Mutating an antibody Fv against DNA gyrase

An arginine stood at the middle of this site on Eubacteriales DNA gyrase, followed along its strand by a second arginine and a proline. Nothing was assayed, and all structures and effects on binding were computed predictions.

The target, possibly a single domain: MSIALRNRREAYDQIEPKRPNRKAMILDVLTSGDPGGMTADEIGEKLVSEGKIPTNSPNFTRPRLTEMKAEGKVMIVGRRPGKSGCNTAVWKVKR

The starting Fv: VH: QVQLVQSGAEVKKPGSSVKVSCKASGGSFNRNTFSWVRQAPGQGLEWMGGIFPLSDYTNYAQKFQGRVTITADESTSTAYMELSSLRSEDTAVYYCARFDVSETQPGYVTIVWGQGTLVTVSS VL: AIRMTQSPSSVSASVGDRVTITCRASQGIYKNLAWYQQKPGRAPKLLISTASNLQSGVPSRFSGGGSGRGFTLTISSLQLEDFATYYCQQYRDFSWTFGQGTKVEIK

Structure prediction before any mutation:
């Protein structure tokens, strides 16, 4: 196994976790993070800062939030400007 | 124009409850958060709690947890705040306020206030 | 809860003076900050949203600045009608919090 192949494999595993792990990561951030709720962008930034994902991609966070909302695990509790200044949904764990 | 109109002043005895209404006109009733804020004579502004009507999510300040109930009725475009077990220190002007997020101007927000409702608690 | 610390508690000033009020948040709130003016017997009047966005009908002598944790409200040339109490408010959280207020009085 070449060093280049191993390094590529390790980077891939770190960058793109499996979908069930993505939902668990998002739920952990929402549960242990800001009690006021978080936007999708804020969740992604938290995951990057914790070293759990390499980059804050909307394709990682938004689809998982939509899926979990349909599953009754999370809810939208309001809308407000996020970091970019654009109005966006605020998410919390549904109890 | 967005407008919040509150119910009139009330005089209450200690131990009773009060329910204040806040009728909204203009903007989206369901997609904008209502908050209740009170101000005792000569004091600052104190957030009590709020509701996001679309999801029926409520949250209350710890100080009022267990005594305050906030509800919203879309059919009448009215939010309500009920405070129970009243004490003399609950004498205040009670405001509803709505955090309005623009549907047409990205990033634009405003906060609209009702006129206030004086609640006097005296024996 | 995000604590908002406002200073000064009061300021005595003359017409024409520049008045600066500061507000600090206990954590980052981006620009999710509002400033209010309140006169006795009146509901709070929104002056500024988004830390610096002047509301319609508010005189241009009012300005706001800051982001993250530190914010200012400035009245560049105080007018007689500006004697009031001023409050900051964060709305980054569902649970709003307000500064303690700054009373602006005539000297």
């Amino acid at each position: 196994m070449s060093i280049a192949l191993r390094n590529r494999r390790e980077a891939y595993d770190q960058i793109e976790p499996k979908r069930p792990n993505r939902k668990a990561m998002i739920l952990d951030v929402l549960t242990s993070g800001d009690p006021g709720g978080m936007t999708a962008d804020e969740i992604g930034e938290k995951l990057v800062s914790e070293g759990k994902i390499p980059t804050n991609s909307p394709n990682f966070t938004r689809p998982r939030l939509t899926e979990m909302k349909a599953e009754g695990k999370v809810m939208i509790v309001g809308r407000r400007p996020g970091k970019s200044g654009c109005n966006t949904a605020v998410w919390k764990v549904k109890r | 124009q967005v407008q919040l109109v509150q119910s009139g002043a009330e005089v209450k005895k200690p131990g009773s409850s009060v329910k204040v209404s806040c009728k909204a006109s203009g903007g989206s009733f369901n997609r904008n958060t209502f908050s209740w804020v009170r101000q005792a004579p000569g004091q600052g502004l104190e957030w009590m709690g709020g509701i996001f009507p679309l999801s029926d999510y409520t949250n209350y300040a710890q100080k009022f947890q267990g005594r305050v109930t906030i509800t919203a009725d879309e059919s009448t475009s009215t939010a309500y705040m009920e405070l129970s077990s009243l004490r003399s220190e609950d004498t205040a002007v009670y405001y509803c306020a709505r955090f309005d997020v623009s549907e047409t101007q990205p990033g634009y927000v405003t906060i609209v206030w009702g006129q206030g409702t004086l609640v006097t608690v005296s024996s | 809860a995000i604590r908002m610390t406002q200073s000064p508690s009061s300021v005595s000033a003359s017409v024409g003076d520049r008045v600066t009020i500061t507000c600090r948040a206990s954590q980052g709130i981006y620009k999710n900050l509002a400033w209010y003016q309140q006169k006795p017997g009146r509901a709070p009047k929104l002056l500024i949203s988004t830390a610096s966005n002047l509301q319609s009908g508010v005189p241009s002598r009012f300005s706001g600045g800051g982001s993250g944790r530190g914010f200012t409200l400035t009245i560049s040339s105080l007018q007689l009608e500006d004697f009031a109490t001023y409050y900051c408010q964060q709305y980054r959280d569902f649970s709003w919090t307000f500064g303690q207020g700054t009373k602006v009085e005539i000297k």

Numbering ran sequentially along each chain. That arginine was target R79, in a stretch from M75 to N87 that faced mostly heavy-chain loops, while the light chain also reached target D34 and E42. Each candidate was compared with the template, the best design so far.

The first candidate was heavy-chain Y57W + light-chain R92E. Y57 had lain against target M75, V77 and K92, hydrogen-bonding to the lysine, while R92 had salt bridges to D34 and E42 and bonded to the R80 backbone. The variant was predicted to lose much affinity. No reliable pose emerged. Glutamate facing acidic residues was a plausible cause, though tryptophan may have contributed.

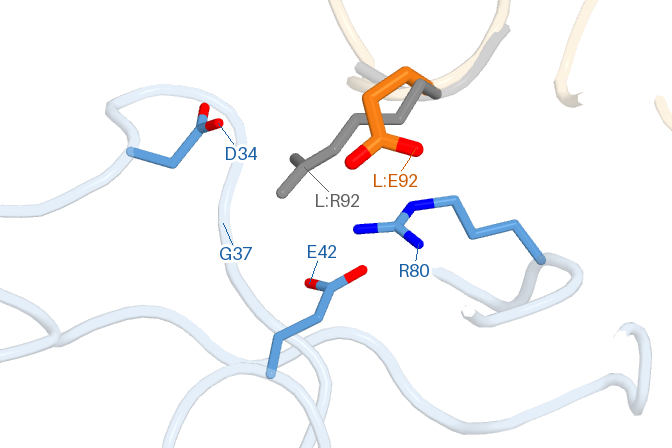
Light-chain R92E laid onto the earlier pose near target D34, E42 and R80, with the old side chain gray, the new one orange and target residues blue. These views use one predicted model apiece and draw its polar contacts as dashes; the text counts only contacts that most of the models share.

Next came heavy-chain S55Y, at a serine hydrogen-bonded to the backbone of target I76. The predicted call was sharply reduced binding. The complex could not be placed with confidence, perhaps because a ring would not fit where a small hydroxyl had reached the strand.

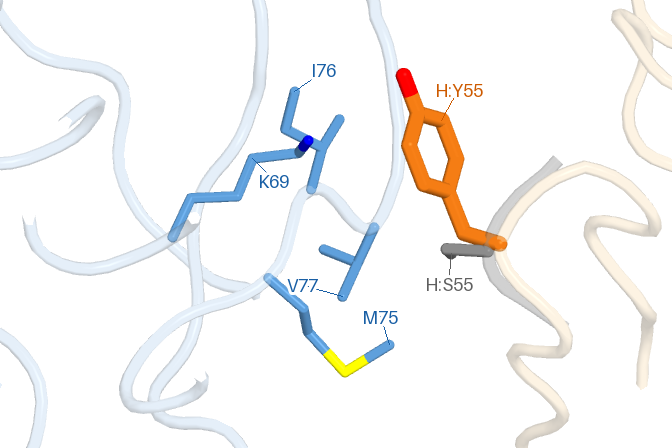
Heavy-chain S55Y near target M75, I76 and V77.

Heavy-chain F99Y + light-chain R92E changed a ring resting on target R80 and the arginine paired with D34 and E42. In predicted standing, the set fell below the template. The pose was again uncertain, and charge reversal remained a suspect.

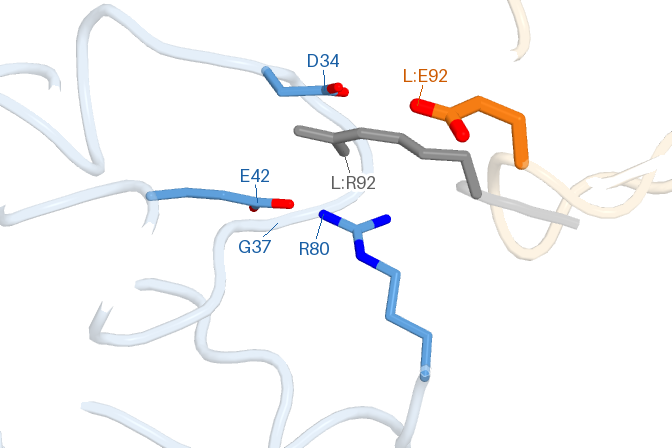
Light-chain R92E near target D34, E42 and R80.

Heavy-chain F99W + V101Q came with light-chain N32L. F99 had touched target R80, V101 had met R79 and N87, and N32 had bonded to the P81 backbone. Modelled binding worsened greatly, with no trustworthy pose. Crowding or the loss of asparagine's polar group could have been responsible.

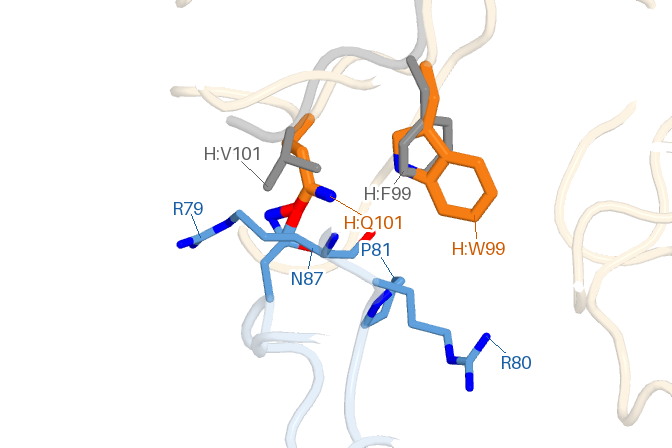
Heavy-chain V101Q + F99W near target R79, R80, P81 and N87.

Heavy-chain V101A trimmed the valine lying against target R79 and N87. The variant was expected to keep about the same affinity, and the template stayed. Alanine retained both contacts. New backbone bonds to target G85 and N87 may have offset losses at K92 and R80.

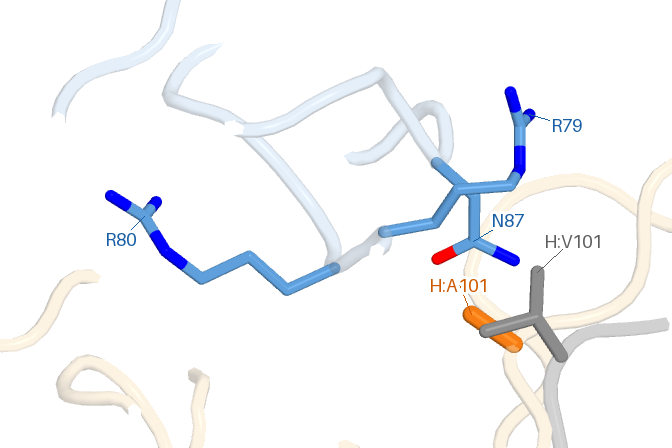
Heavy-chain V101A near target R79, R80 and N87.

Heavy-chain F52W + S55T was joined by light-chain R92K. F52 had covered target I76, V77 and G78, S55 had bonded to I76, and R92 had paired with D34 and E42. The prediction was far weaker binding. No dependable pose remained, so although each mutation preserved its chemical class, shape and reach probably mattered somewhere among them.

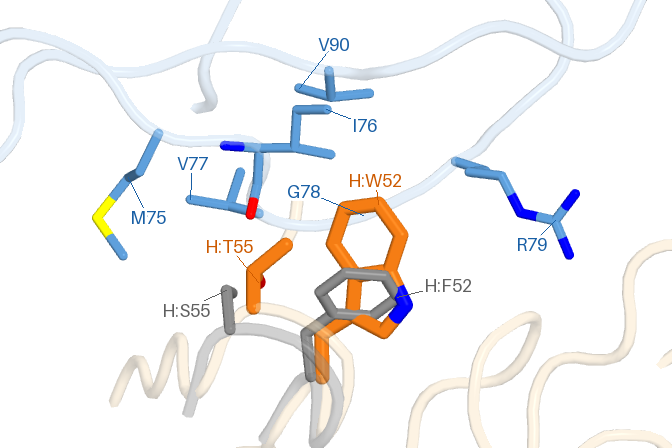
Heavy-chain F52W + S55T laid onto the earlier pose near target I76, V77, G78 and R79.

Heavy-chain F52V + F99E + G107S altered the ring over target I76 to G78, the ring on R80, and a glycine grazing P81 and G85 to N87. The set was computed to underperform the template badly. Its placement was unresolved, leaving lost aromatic surface as one possible explanation.

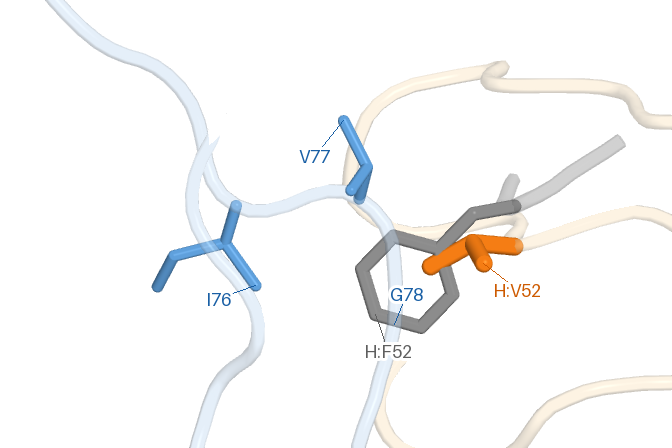
Heavy-chain F52V near target I76, V77 and G78.

Heavy-chain E103D shortened an acid that formed a salt bridge with target R79. It improved modelled binding and entered the template. Aspartate kept the bridge, the heavy-chain V101 backbone bonded to R79, and light-chain N32 settled against P81. The shorter side chain may have drawn the loop closer.

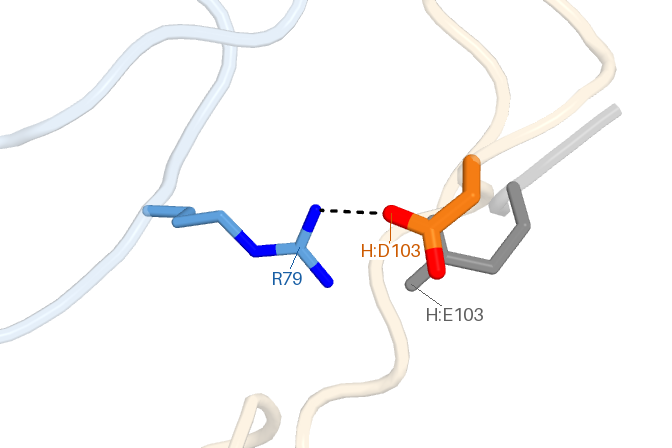
Heavy-chain E103D beside target R79.

Heavy-chain R31E replaced an arginine that touched target R79 and bonded to it through the backbone, despite their like charges. The variant was predicted to lose affinity. Glutamate made a salt bridge to R79, but hydrogen bonds disappeared from heavy-chain V101 to R79, heavy-chain Y108 to N87 and light-chain Y30 to E42. In this setting, those losses apparently outweighed the new pairing.

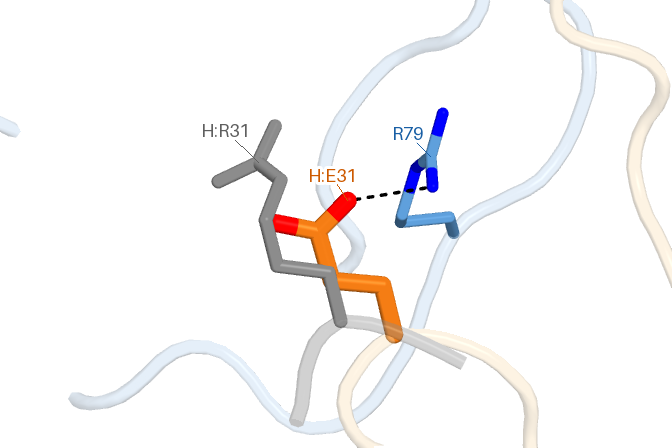
Heavy-chain R31E beside target R79.

Light-chain D93G removed an acid close to target D34. The predicted call was enhanced binding, and the mutation was carried forward. Glycine made no lasting contact, and some contacts with target N87 and E42 lapsed, so relief of charge repulsion was the likeliest benefit.

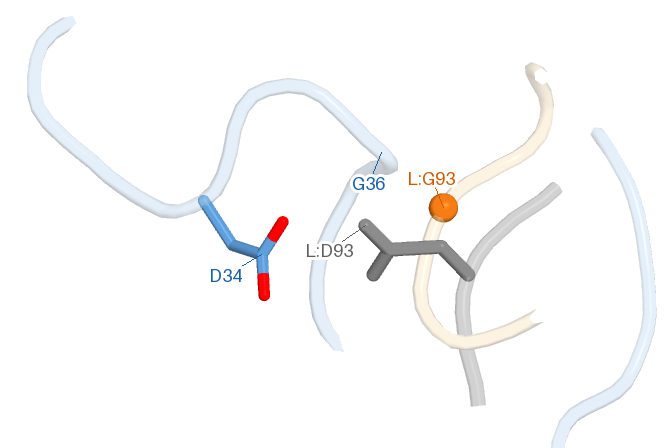
Light-chain D93G near target D34 and G36.

Heavy-chain F99I changed a ring that by then only brushed target R79 and P81. In predicted standing, it trailed the template. Isoleucine had no persistent target contact. So small a change explained little, though the ring may have supported its own loop.

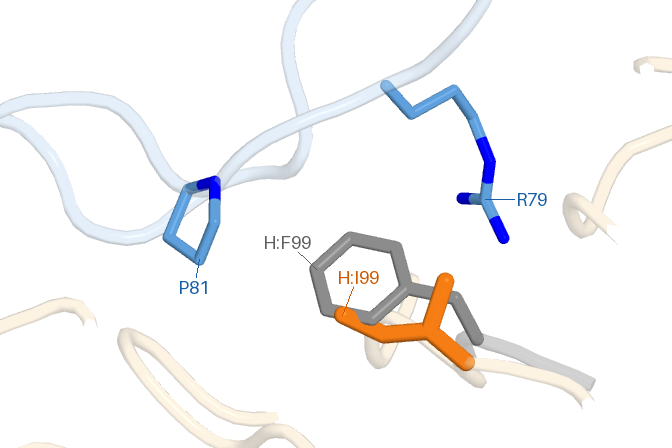
Heavy-chain F99I near target R79 and P81.

Heavy-chain R31E + D100F + Y108G combined the arginine beside target R79 with positions lacking stable target contacts. Modelled binding improved, and this became the template. E31 formed a salt bridge with R79, F100 stayed off the target, and G108 skimmed G85. V101 gained packing on R80 and N87, and its backbone bond moved from R79 to N87. A reshaped loop may have let the new charge pair pay off.

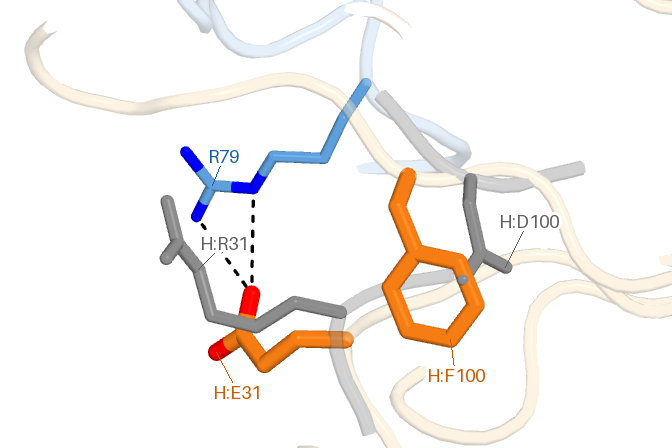
Heavy-chain R31E + D100F with target R79.

Heavy-chain E31R reverted the glutamate paired with target R79. The variant was expected to lose a great deal of affinity. Like charges faced each other again, and the V101 backbone bond to target N87 vanished. This isolated the value of E31 in the new template, although it had hurt earlier, suggesting a dependence on the surrounding residues.

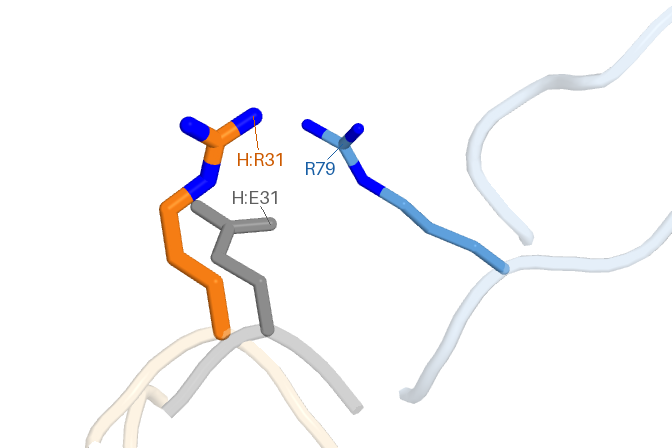
Heavy-chain E31R beside target R79.

Next was heavy-chain F52I + V101I + T104I. F52 had spanned target I76 to R79, V101 had nestled against R80, P81 and N87, and T104 had just reached C86. The call was much poorer predicted binding, without a credible pose. Loss of the flat ring or crowding around V101 could each have contributed.

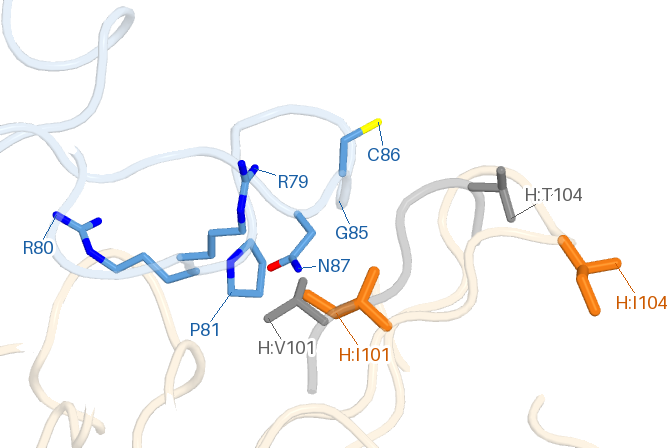
Heavy-chain V101I + T104I near target R79, R80, P81, C86 and N87.

Heavy-chain Y57W + G107E changed a tyrosine on target V77 and K92 and a glycine bonded backbone to backbone with G85. The pair was computed to fall far short of the template. Tryptophan added contact with M75, while the backbone bond from position 107 moved to G82. That shift hinted at a displaced loop, but neither mutation was tested alone.

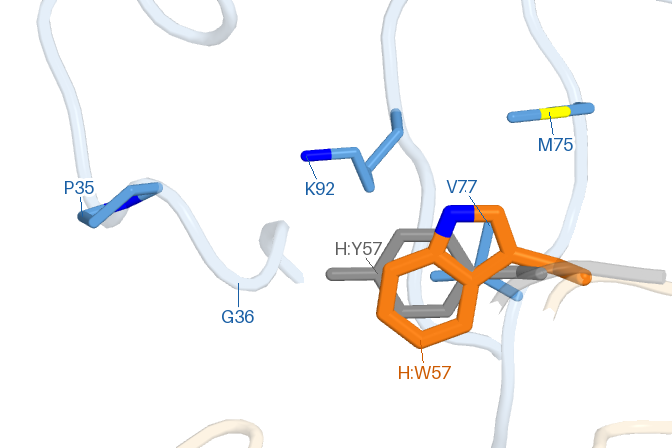
Heavy-chain Y57W near target M75, V77 and K92.

Heavy-chain D103A + light-chain R92E replaced an aspartate by then hydrogen-bonded to target N87 and the arginine holding E42 and the R80 backbone. Modelled binding worsened markedly. Alanine only skimmed C86 and N87, and glutamate hardly reached R80. Both chains had lost polar anchors, which probably explained the drop.

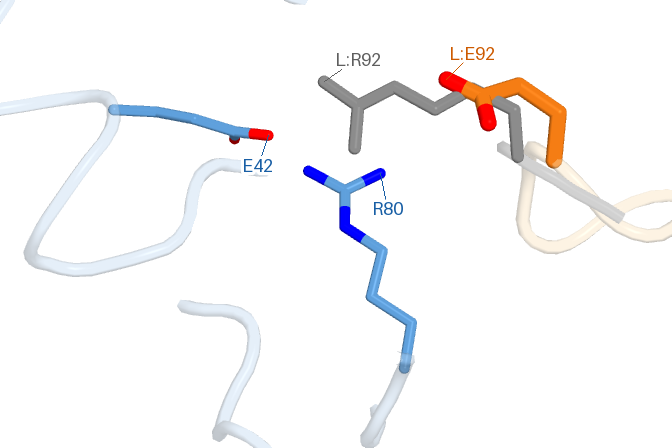
Light-chain R92E near target E42 and R80.

Heavy-chain L54G + light-chain K31R changed residues with no sustained target contact. The variant was predicted to gain affinity and became the template. Neither new residue engaged the target, so the contacts did not explain the gain.

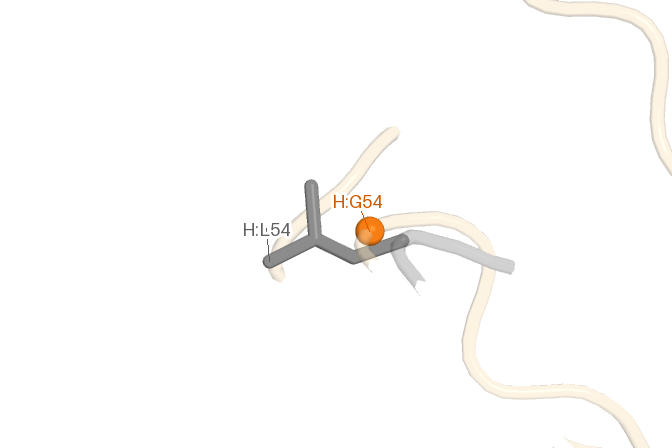
Heavy-chain L54G, with no target residue close enough to draw.

Heavy-chain F52W enlarged the ring lying across target I76 to R79. The predicted call was greatly reduced binding. Tryptophan kept only V77 and G78, while heavy-chain V101 lost its bond to N87 and heavy-chain V109 left P81. F99 gained contact with R80 and P81, but the larger ring seemed to have unseated the interface.

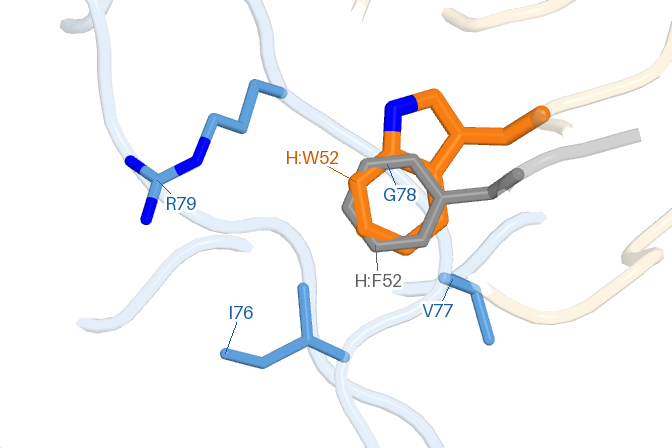
Heavy-chain F52W near target I76, V77, G78 and R79.

The best design carried heavy-chain R31E + L54G + D100F + E103D + Y108G and light-chain K31R + D93G. It had a confidently modelled interface and was predicted to bind far better than the start.

Its sequence: VH: QVQLVQSGAEVKKPGSSVKVSCKASGGSFNENTFSWVRQAPGQGLEWMGGIFPGSDYTNYAQKFQGRVTITADESTSTAYMELSSLRSEDTAVYYCARFFVSDTQPGGVTIVWGQGTLVTVSS VL: AIRMTQSPSSVSASVGDRVTITCRASQGIYRNLAWYQQKPGRAPKLLISTASNLQSGVPSRFSGGGSGRGFTLTISSLQLEDFATYYCQQYRGFSWTFGQGTKVEIK

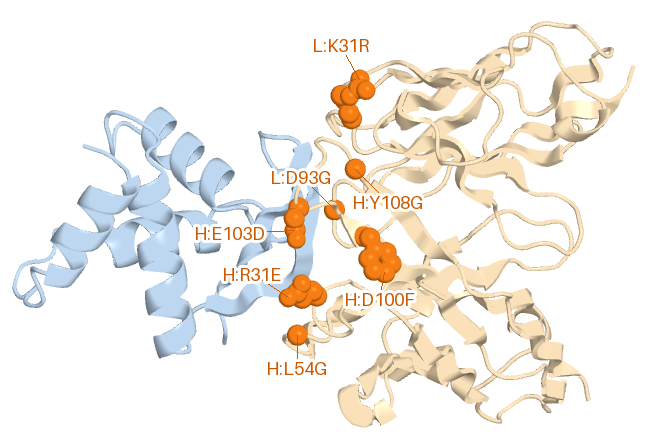
The final complex, with the target pale blue, the binder pale orange and side chains that differ from the start as orange spheres.

Along the target strand from I76 to R79, the predictions favored phenylalanine at heavy-chain 52 and a small hydroxyl at 55 bonding to the backbone, with Y57 lying on target V77 and K92. In the third heavy-chain loop, they favored a compact residue at 101 against target R80, P81 and N87, and aspartate over glutamate at 103. Heavy-chain S102 and G107 supplied backbone bonds to target N87 and G85, while P106 and V109 covered C86 and P81. Glutamate at heavy-chain 31 was favored only in the later background, and its bridge to R79 was not among the final design's contacts.

On the light chain, the predictions favored arginine at 92, reaching target E42 and the R80 backbone, although that position was never changed alone. They disfavored acids at light-chain 92 and 93, larger rings at heavy-chain 52 and 55, and isoleucine in place of heavy-chain F99. Keeping a residue's chemical class or adding a salt bridge did not guarantee better predicted binding when neighboring contacts gave way.